Mutating a nanobody against a bacterial SnoaL-like protein

The target is a bacterial SnoaL-like domain-containing protein: MTENKQTIQNYIDGFIASDHHKILSCLTDDVTWDIPGMFSISGKEAFDKEIENDNFEGSPTIQIIRMVEENDIVIAEGAVQGKMKNGGLLDALFCDVFHMRGGKIKHLTSYLMNK

The starting nanobody, numbered sequentially along its chain, is: EVQLVESGGGLVQAGESLRLSCAASGSISSAFDVGWYRQPPGKQREGVAAIILQVLIVYAESVKGRFAISKANAKNTVYLQMNSLRPEDTAVYYCKVQIRGRSYWGQGTQVTVSS

Predicted structure:
Amino acid sequence: MTENKQTIQNYIDGFIASDHHKILSCLTDDVTWDIPGMFSISGKEAFDKEIENDNFEGSPTIQIIRMVEENDIVIAEGAVQGKMKNGGLLDALFCDVFHMRGGKIKHLTSYLMNK
Amino acid sequence: EVQLVESGGGLVQAGESLRLSCAASGSISSAFDVGWYRQPPGKQREGVAAIILQVLIVYAESVKGRFAISKANAKNTVYLQMNSLRPEDTAVYYCKVQIRGRSYWGQGTQVTVSS
Repeated sequence: MTENKQTIQNYIDGFIASDHHKILSCLTDDVTWDIPGMFSISGKEAFDKEIENDNFEGSPTIQIIRMVEENDIVIAEGAVQGKMKNGGLLDALFCDVFHMRGGKIKHLTSYLMNK
Repeated sequence: EVQLVESGGGLVQAGESLRLSCAASGSISSAFDVGWYRQPPGKQREGVAAIILQVLIVYAESVKGRFAISKANAKNTVYLQMNSLRPEDTAVYYCKVQIRGRSYWGQGTQVTVSS
């Protein structure tokens, strides 16, 4: 596994464990996260505030289906599940496009859909 | 710093429809999560529907297929279309938004469904 792919695996593992330090260590200081047409955020402080979500009970379960890498780009395809407080189940697919710099995530573009 | 105002509640007969609106003040142009909760008489507040990361939709099982959540970002407004209403849907309905990890709640609007 390449250094960049290992960083992405560590990042995903951080969300599963709800480990803020582990997640943030995978990011550059000037990281951006975009969901096209919806929102974007910049910086580790803003990112940290979105790691947990009070609509959910516990941390998510996440499966990486595949990762492909070309140059500084890693694309991770996967699935995520979350149990909502007093609600239903989130069951979604994602395709995350990571632009890497120095073994860390510089830009994240997320494509998400309900399964 | 963000204020939410629900509207559209009222008294209806079973089988009828209502549309709730939640107008937000302040900046919610990038609110990540929005949702509807309800509190039935004598019961605890429960989740009804949510839009997560602006793109993923989750419903409580009791309303799935009858209720539809939507939002109009340009109007800073969240909607809940409630079809095929039942007496057990009687509750105070609350709008909730989450912005940068912080949740904001409206004051609620009463929905009463008579048999």

All structures and outcomes here are computational predictions about the binding interface, and none has been measured.

Round 1 tries V58W in the binder's CDR2, and the variant is predicted to bind about as strongly as the starting sequence. Valine rests against target M84, G88, L89 and L90, while tryptophan keeps only M84 and L90. The extra bulk appears to buy nothing, so valine stays.

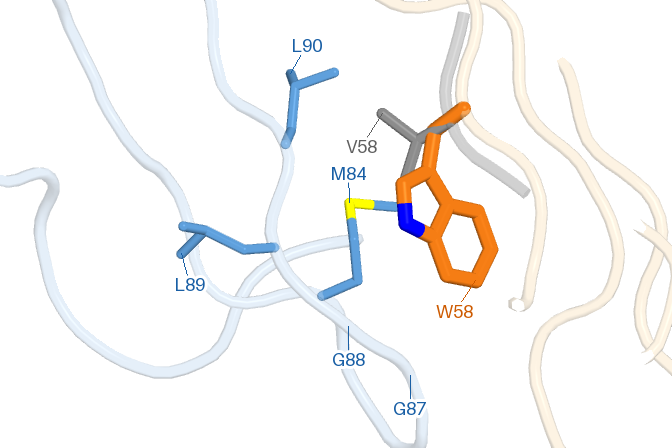
V58W near target M84 and G87 to L90, with the old side chain gray, the new one orange and target residues blue. Each close-up shows one of several predicted models, with close polar atoms joined by dashes; the text goes by what most predictions agree on, which may be fewer bonds.

In round 2, F32Y in CDR1 is predicted to be favorable for binding. Phenylalanine lies against target F39, I41 and E50. Tyrosine keeps the F39 contact and trades the others for a hydrogen bond to the backbone of target S40. Its hydroxyl probably helps by giving the ring a polar anchor. F32Y enters the parent sequence, the best design so far, on which the next mutation is made.

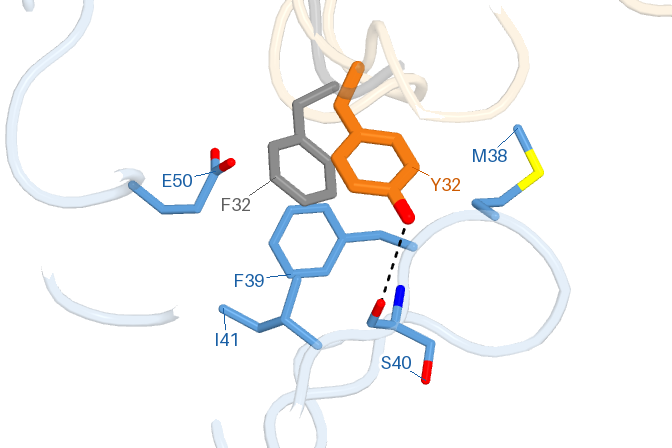
F32Y beside target F39, S40, I41 and E50.

In round 3, Y32F+D33S in CDR1 looks strongly unfavorable to predicted binding. Reverting to phenylalanine gives up the bond to target S40, and serine hydrogen bonds to target N55 where aspartate bonded to N53. Binder Q54 also loses its bond to the target M38 backbone. This round alone cannot divide the blame between the mutations, and neither is kept.

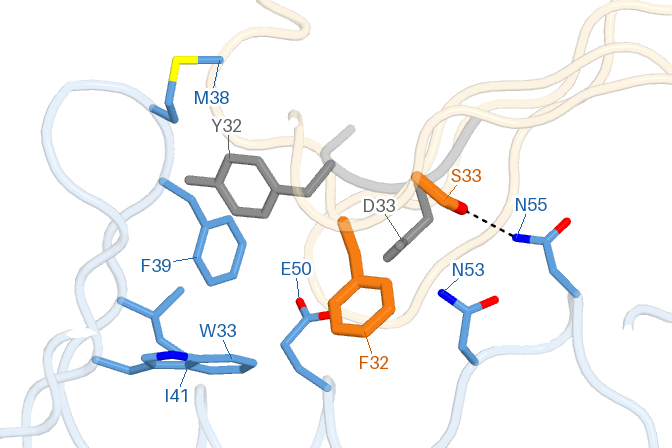
Y32F+D33S among target W33, F39, E50, N53 and N55.

When round 4 introduces V55I into CDR2, predicted binding holds steady. Valine touches a hydrophobic cluster of target I35, M38 and L112. Isoleucine, although larger, touches only L112, so the added carbon does not seem to improve the fit. Valine is retained.

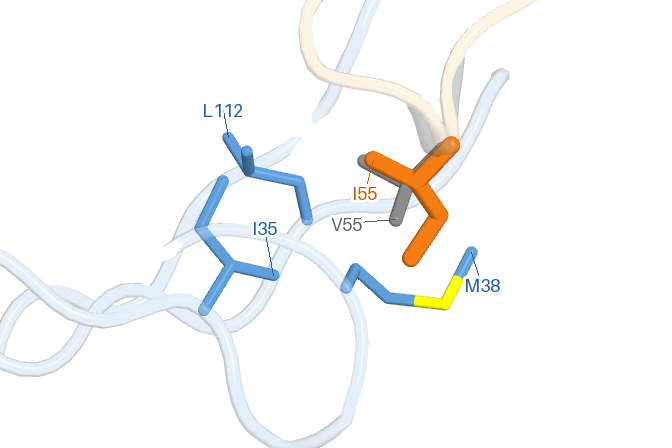
V55I next to target I35, M38 and L112.

The prediction for round 5, Q98R in CDR3, is a gain in binding. Glutamine hydrogen bonds to the backbone of target D54. Arginine instead forms a salt bridge with target E50, bonds to the backbones of K49 and E52, and lies against N53. A long, positive side chain with several hydrogen bond donors plausibly suits this acidic stretch. Although binder Y32 loses its bond to target S40, Q98R joins the parent sequence.

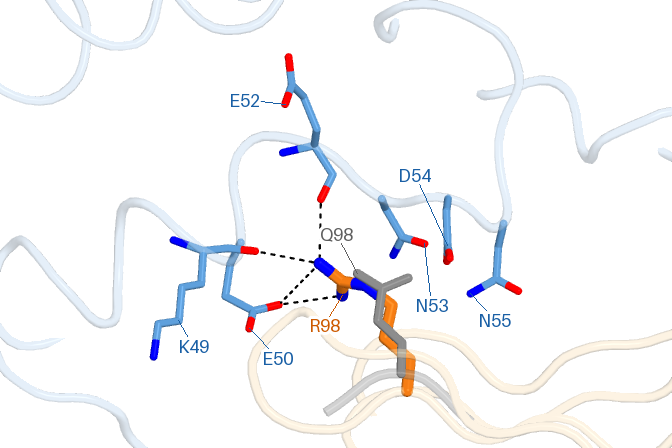
Q98R with target K49, E50 and E52 to N55.

With round 6's Y32N+I52N in place, the nanobody is expected to bind much worse. In CDR1, N32 still touches target F39 and bonds to E50, but leaves I41. In CDR2, N52 keeps target F56 and leaves N55. Both mutations replace nonpolar surface with a small amide, which probably loosens the packing, though their effects cannot be separated. The pair is dropped.

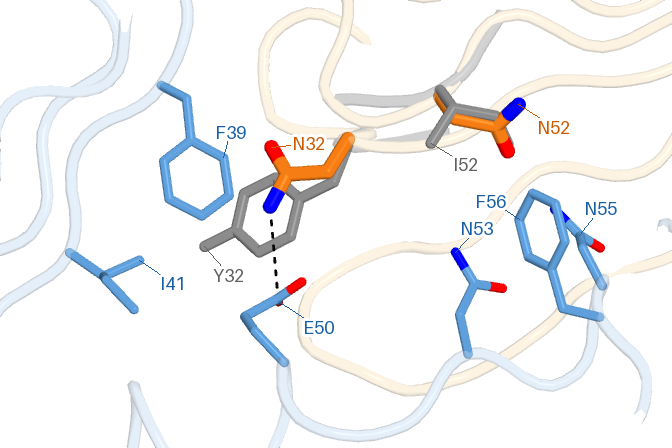
Y32N+I52N near target F39, I41, E50, N55 and F56.

Round 7 tests D33S alone, and the variant is predicted to bind far less strongly than the parent sequence. Aspartate here hydrogen bonds to both N53 and N55 of the target, whereas the shorter serine reaches only N55. Binder R98 also loses its bond to the target E52 backbone. The carboxylate may help organize the polar contacts along this target loop, and it stays.

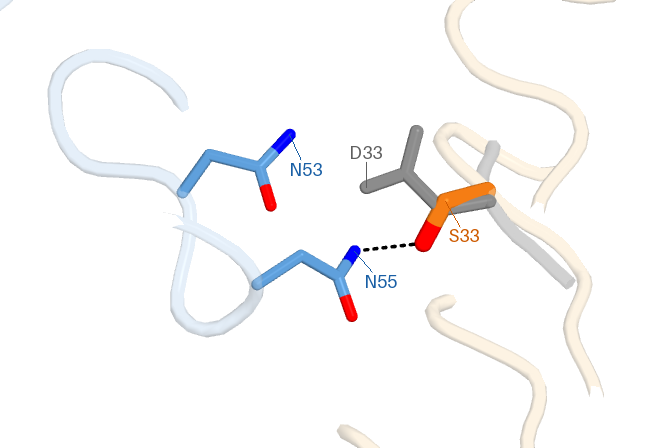
D33S facing target N53 and N55.

In round 8, R100W in CDR3 is computed to be neutral for binding. Arginine only grazes target K49 and E50, and tryptophan only grazes K49. At the rim of the interface, a large ring apparently finds little to rest on. The mutation is not carried forward.

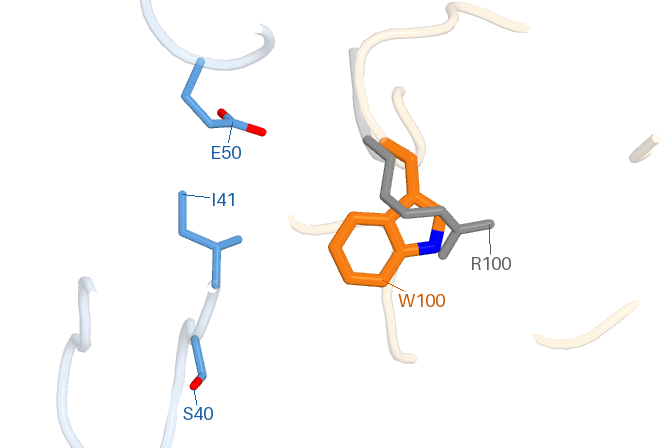
R100W with target S40, I41 and E50.

In round 9, R100P seems inconsequential for predicted binding. Proline just brushes target E50. Nearby, binder R98 loses its bonds to the backbones of target K49 and E52, while binder K96 gains one to the backbone of target D54. Position 100 appears to accept very different shapes, and the parent sequence keeps arginine.

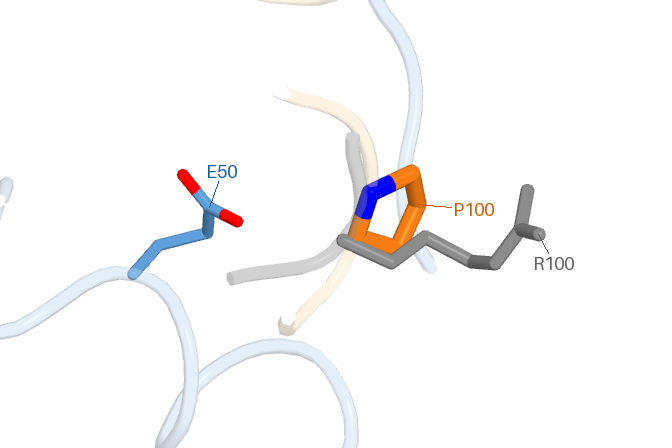
R100P beside target E50.

When round 10 puts D33T into the parent sequence, predicted binding declines sharply. Threonine keeps the hydrogen bond to target N53 but merely leans on N55. Serine kept the opposite bond and also fared badly, which suggests that a small hydroxyl side chain cannot stand in for the carboxylate. D33 remains.

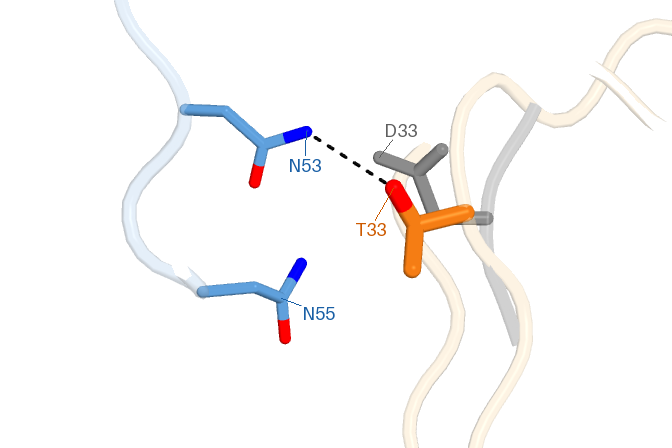
D33T next to target N53 and N55.

The prediction for round 11, L56G in CDR2, is a large loss of binding. Leucine nestles among target L90, A92, L112, M113 and N114. Glycine has no side chain to fill that space and makes no lasting contact. The whole nanobody shifts, and its framework residues R45 and E46 let go of target N86. L56 looks like a hydrophobic anchor and is retained.

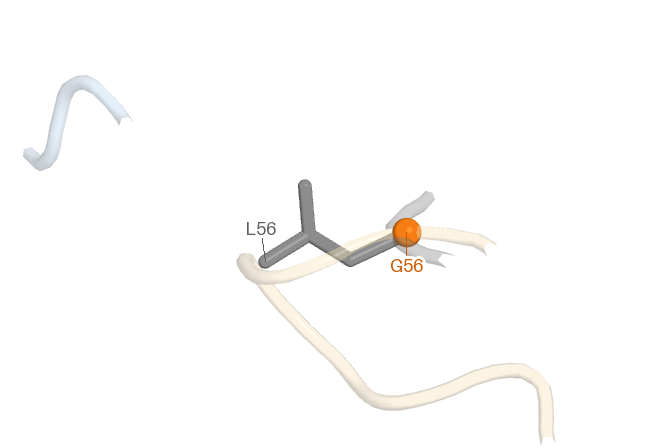
L56G, with the old binder laid onto the new pose.

With round 12's Y32L in place, the nanobody is expected to bind worse. Leucine keeps target F39 and E50 and exchanges I41 for W33. Meanwhile, binder L53 loses contact with target I35 and F39, so leucine's shape may disturb the neighboring hydrophobic packing. Tyrosine stays.

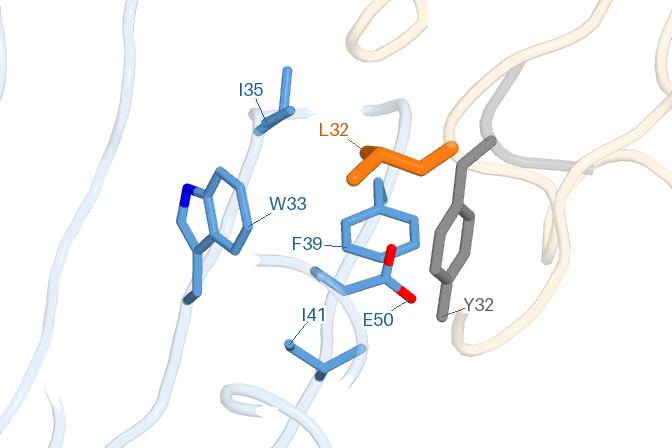
Y32L among target W33, I35, F39, I41 and E50.

Round 13 tries S30N+Y59Q, and the variant is predicted to bind more strongly than the parent sequence. Position 30 in CDR1 has no stable target contact before or after, and position 59 in CDR2 only skims target G88 and L89 either way. Elsewhere, binder Y32 regains its bond to target S40 and binder V55 touches target I35. The mutated residues' own contacts do not explain the gain, and neither can be credited alone. Both enter the parent sequence.

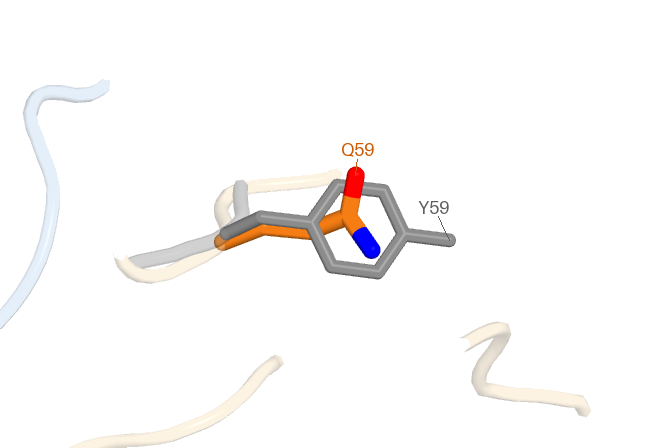
The Y59Q mutation in close-up.

In round 14, D33Q+Q54E is predicted to be highly unfavorable for binding. Q33 hydrogen bonds to target N53 and N55 and removes a negative charge from beside target E50, which looks attractive on paper. However, E54 in CDR2 loses glutamine's bond to the target M38 backbone, plausibly because a carboxylate cannot donate a hydrogen bond. Binder Y32 and G47 also lose their bonds to the target. Either mutation could be responsible, and both are dropped.

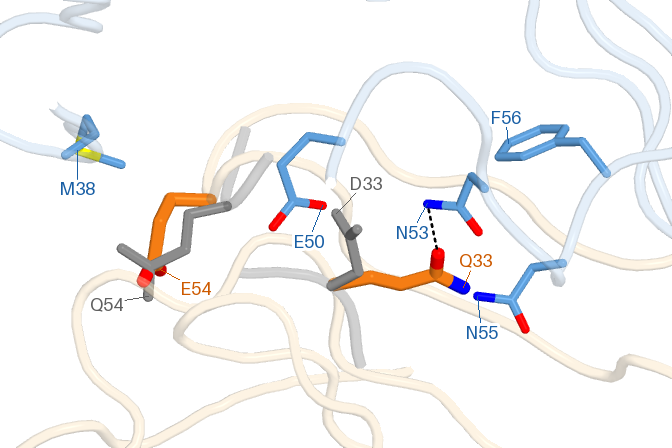
D33Q+Q54E with target M38, E50, N53, N55 and F56.

In round 15, R100G+S103H in CDR3 appears very unfavorable to predicted binding. Position 100 still only brushes target K49, and histidine keeps serine's hydrogen bond to target D54 while also pressing against it. Binder K96 loses its bond to that residue's backbone, a small change for so large a drop. Crowding by histidine or added flexibility from glycine might contribute. Neither is kept.

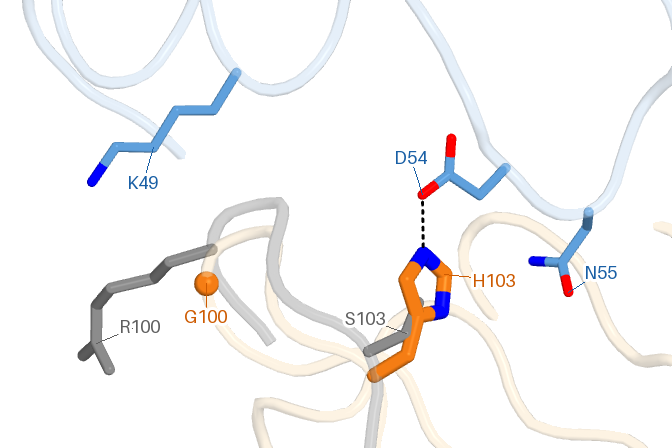
R100G+S103H near target K49, D54 and N55.

When round 16 introduces I52V+V55M into CDR2, modelled binding declines. The shorter V52 holds on to target F56 but loses N55, and M55 keeps target M38 and L112 but loses I35. Both replacements are hydrophobic, so shape probably matters at one or both sites. The parent sequence is unchanged.

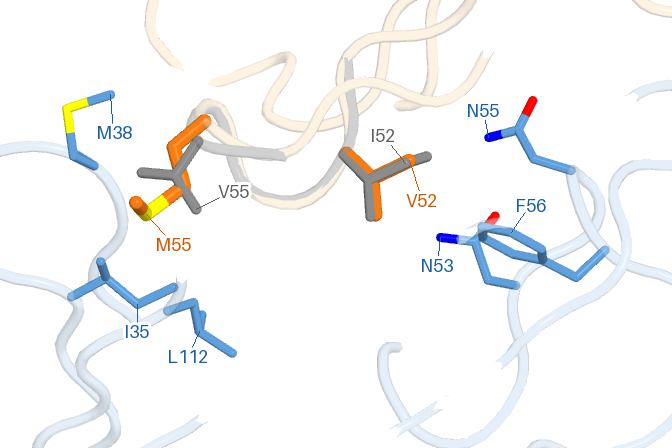
I52V+V55M among target I35, M38, N55, F56 and L112.

The prediction for round 17, R98K, is a loss of binding. Arginine by now forms salt bridges with target E50 and D54 and bonds to the backbones of K49 and E52. Lysine carries the same charge but makes only glancing contact with this stretch. That points to arginine's reach and its broad guanidinium group as the useful features, and R98 stays.

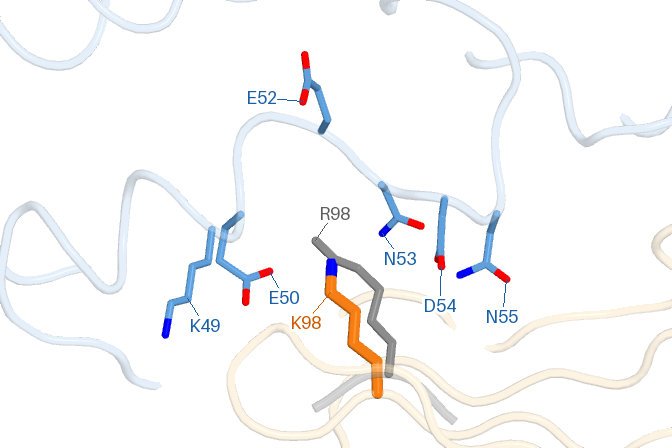
R98K beside target K49, E50 and E52 to N55.

With round 18's Y32I in place, the nanobody is expected to bind about as well as before. Isoleucine touches target F39 and E50 but lacks the bond to S40, and a new backbone bond from binder G101 to target E50 may compensate. An aromatic ring thus seems dispensable here, although leucine's poorer result suggests that hydrophobic shapes are not interchangeable. Tyrosine is kept.

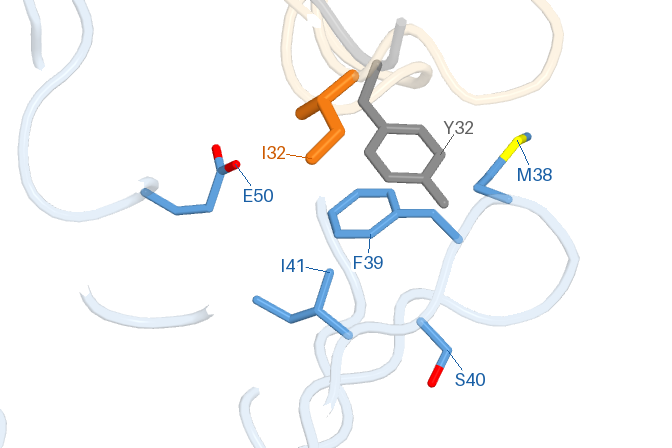
Y32I near target F39, S40, I41 and E50.

Round 19 tries I57T in CDR2, and the variant is predicted to bind about as strongly as the parent sequence. Both residues bond to target N114 through their backbone, and threonine adds a side-chain bond to it. That bond may do little more than replace one with water. Isoleucine stays.

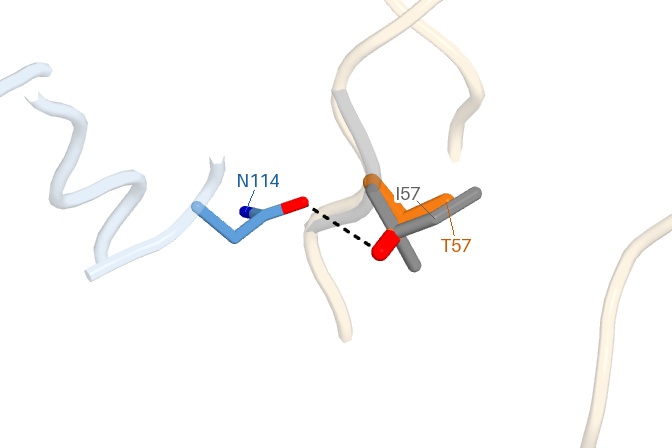
I57T next to target N114.

The best design overall carries S30N+F32Y+Y59Q+Q98R and is predicted to bind far better than the starting nanobody, with a confidently modelled interface. Its sequence is: EVQLVESGGGLVQAGESLRLSCAASGSISNAYDVGWYRQPPGKQREGVAAIILQVLIVQAESVKGRFAISKANAKNTVYLQMNSLRPEDTAVYYCKVRIRGRSYWGQGTQVTVSS

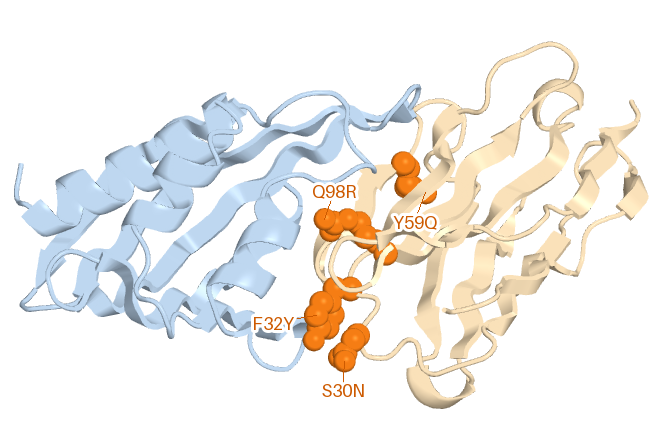
The final complex, with the target pale blue, the binder pale orange and the side chains that differ from the start as orange spheres.

Along the target's acidic stretch from E50 to N55, the predictions favor specific polar side chains on the binder. Position 98 does best with arginine, which combines salt bridges with bonds to the target backbone, and neither glutamine nor lysine matches it. Position 33 favors aspartate facing target N53 and N55, even with the like charge of E50 nearby. Binder K96 and S103 support this region by holding target D54.

On the target's hydrophobic strands, the predictions favor leucine at binder position 56 as an anchor, with I52, L53, V55 and V58 supplying the surrounding packing. Binder position 32, against target F39, does best with tyrosine or isoleucine. N30 and Q59 in the binder are favored as a pair, for reasons the contacts leave open.

The clearest things to avoid in the binder are glycine at 56 and serine or threonine at 33, followed by lysine at 98 and leucine at 32. Y32N+I52N, D33Q+Q54E, R100G+S103H and I52V+V55M are disfavored as pairs. Extra bulk at 58 or 100, or an extra hydrogen bond at 57, brings no predicted benefit.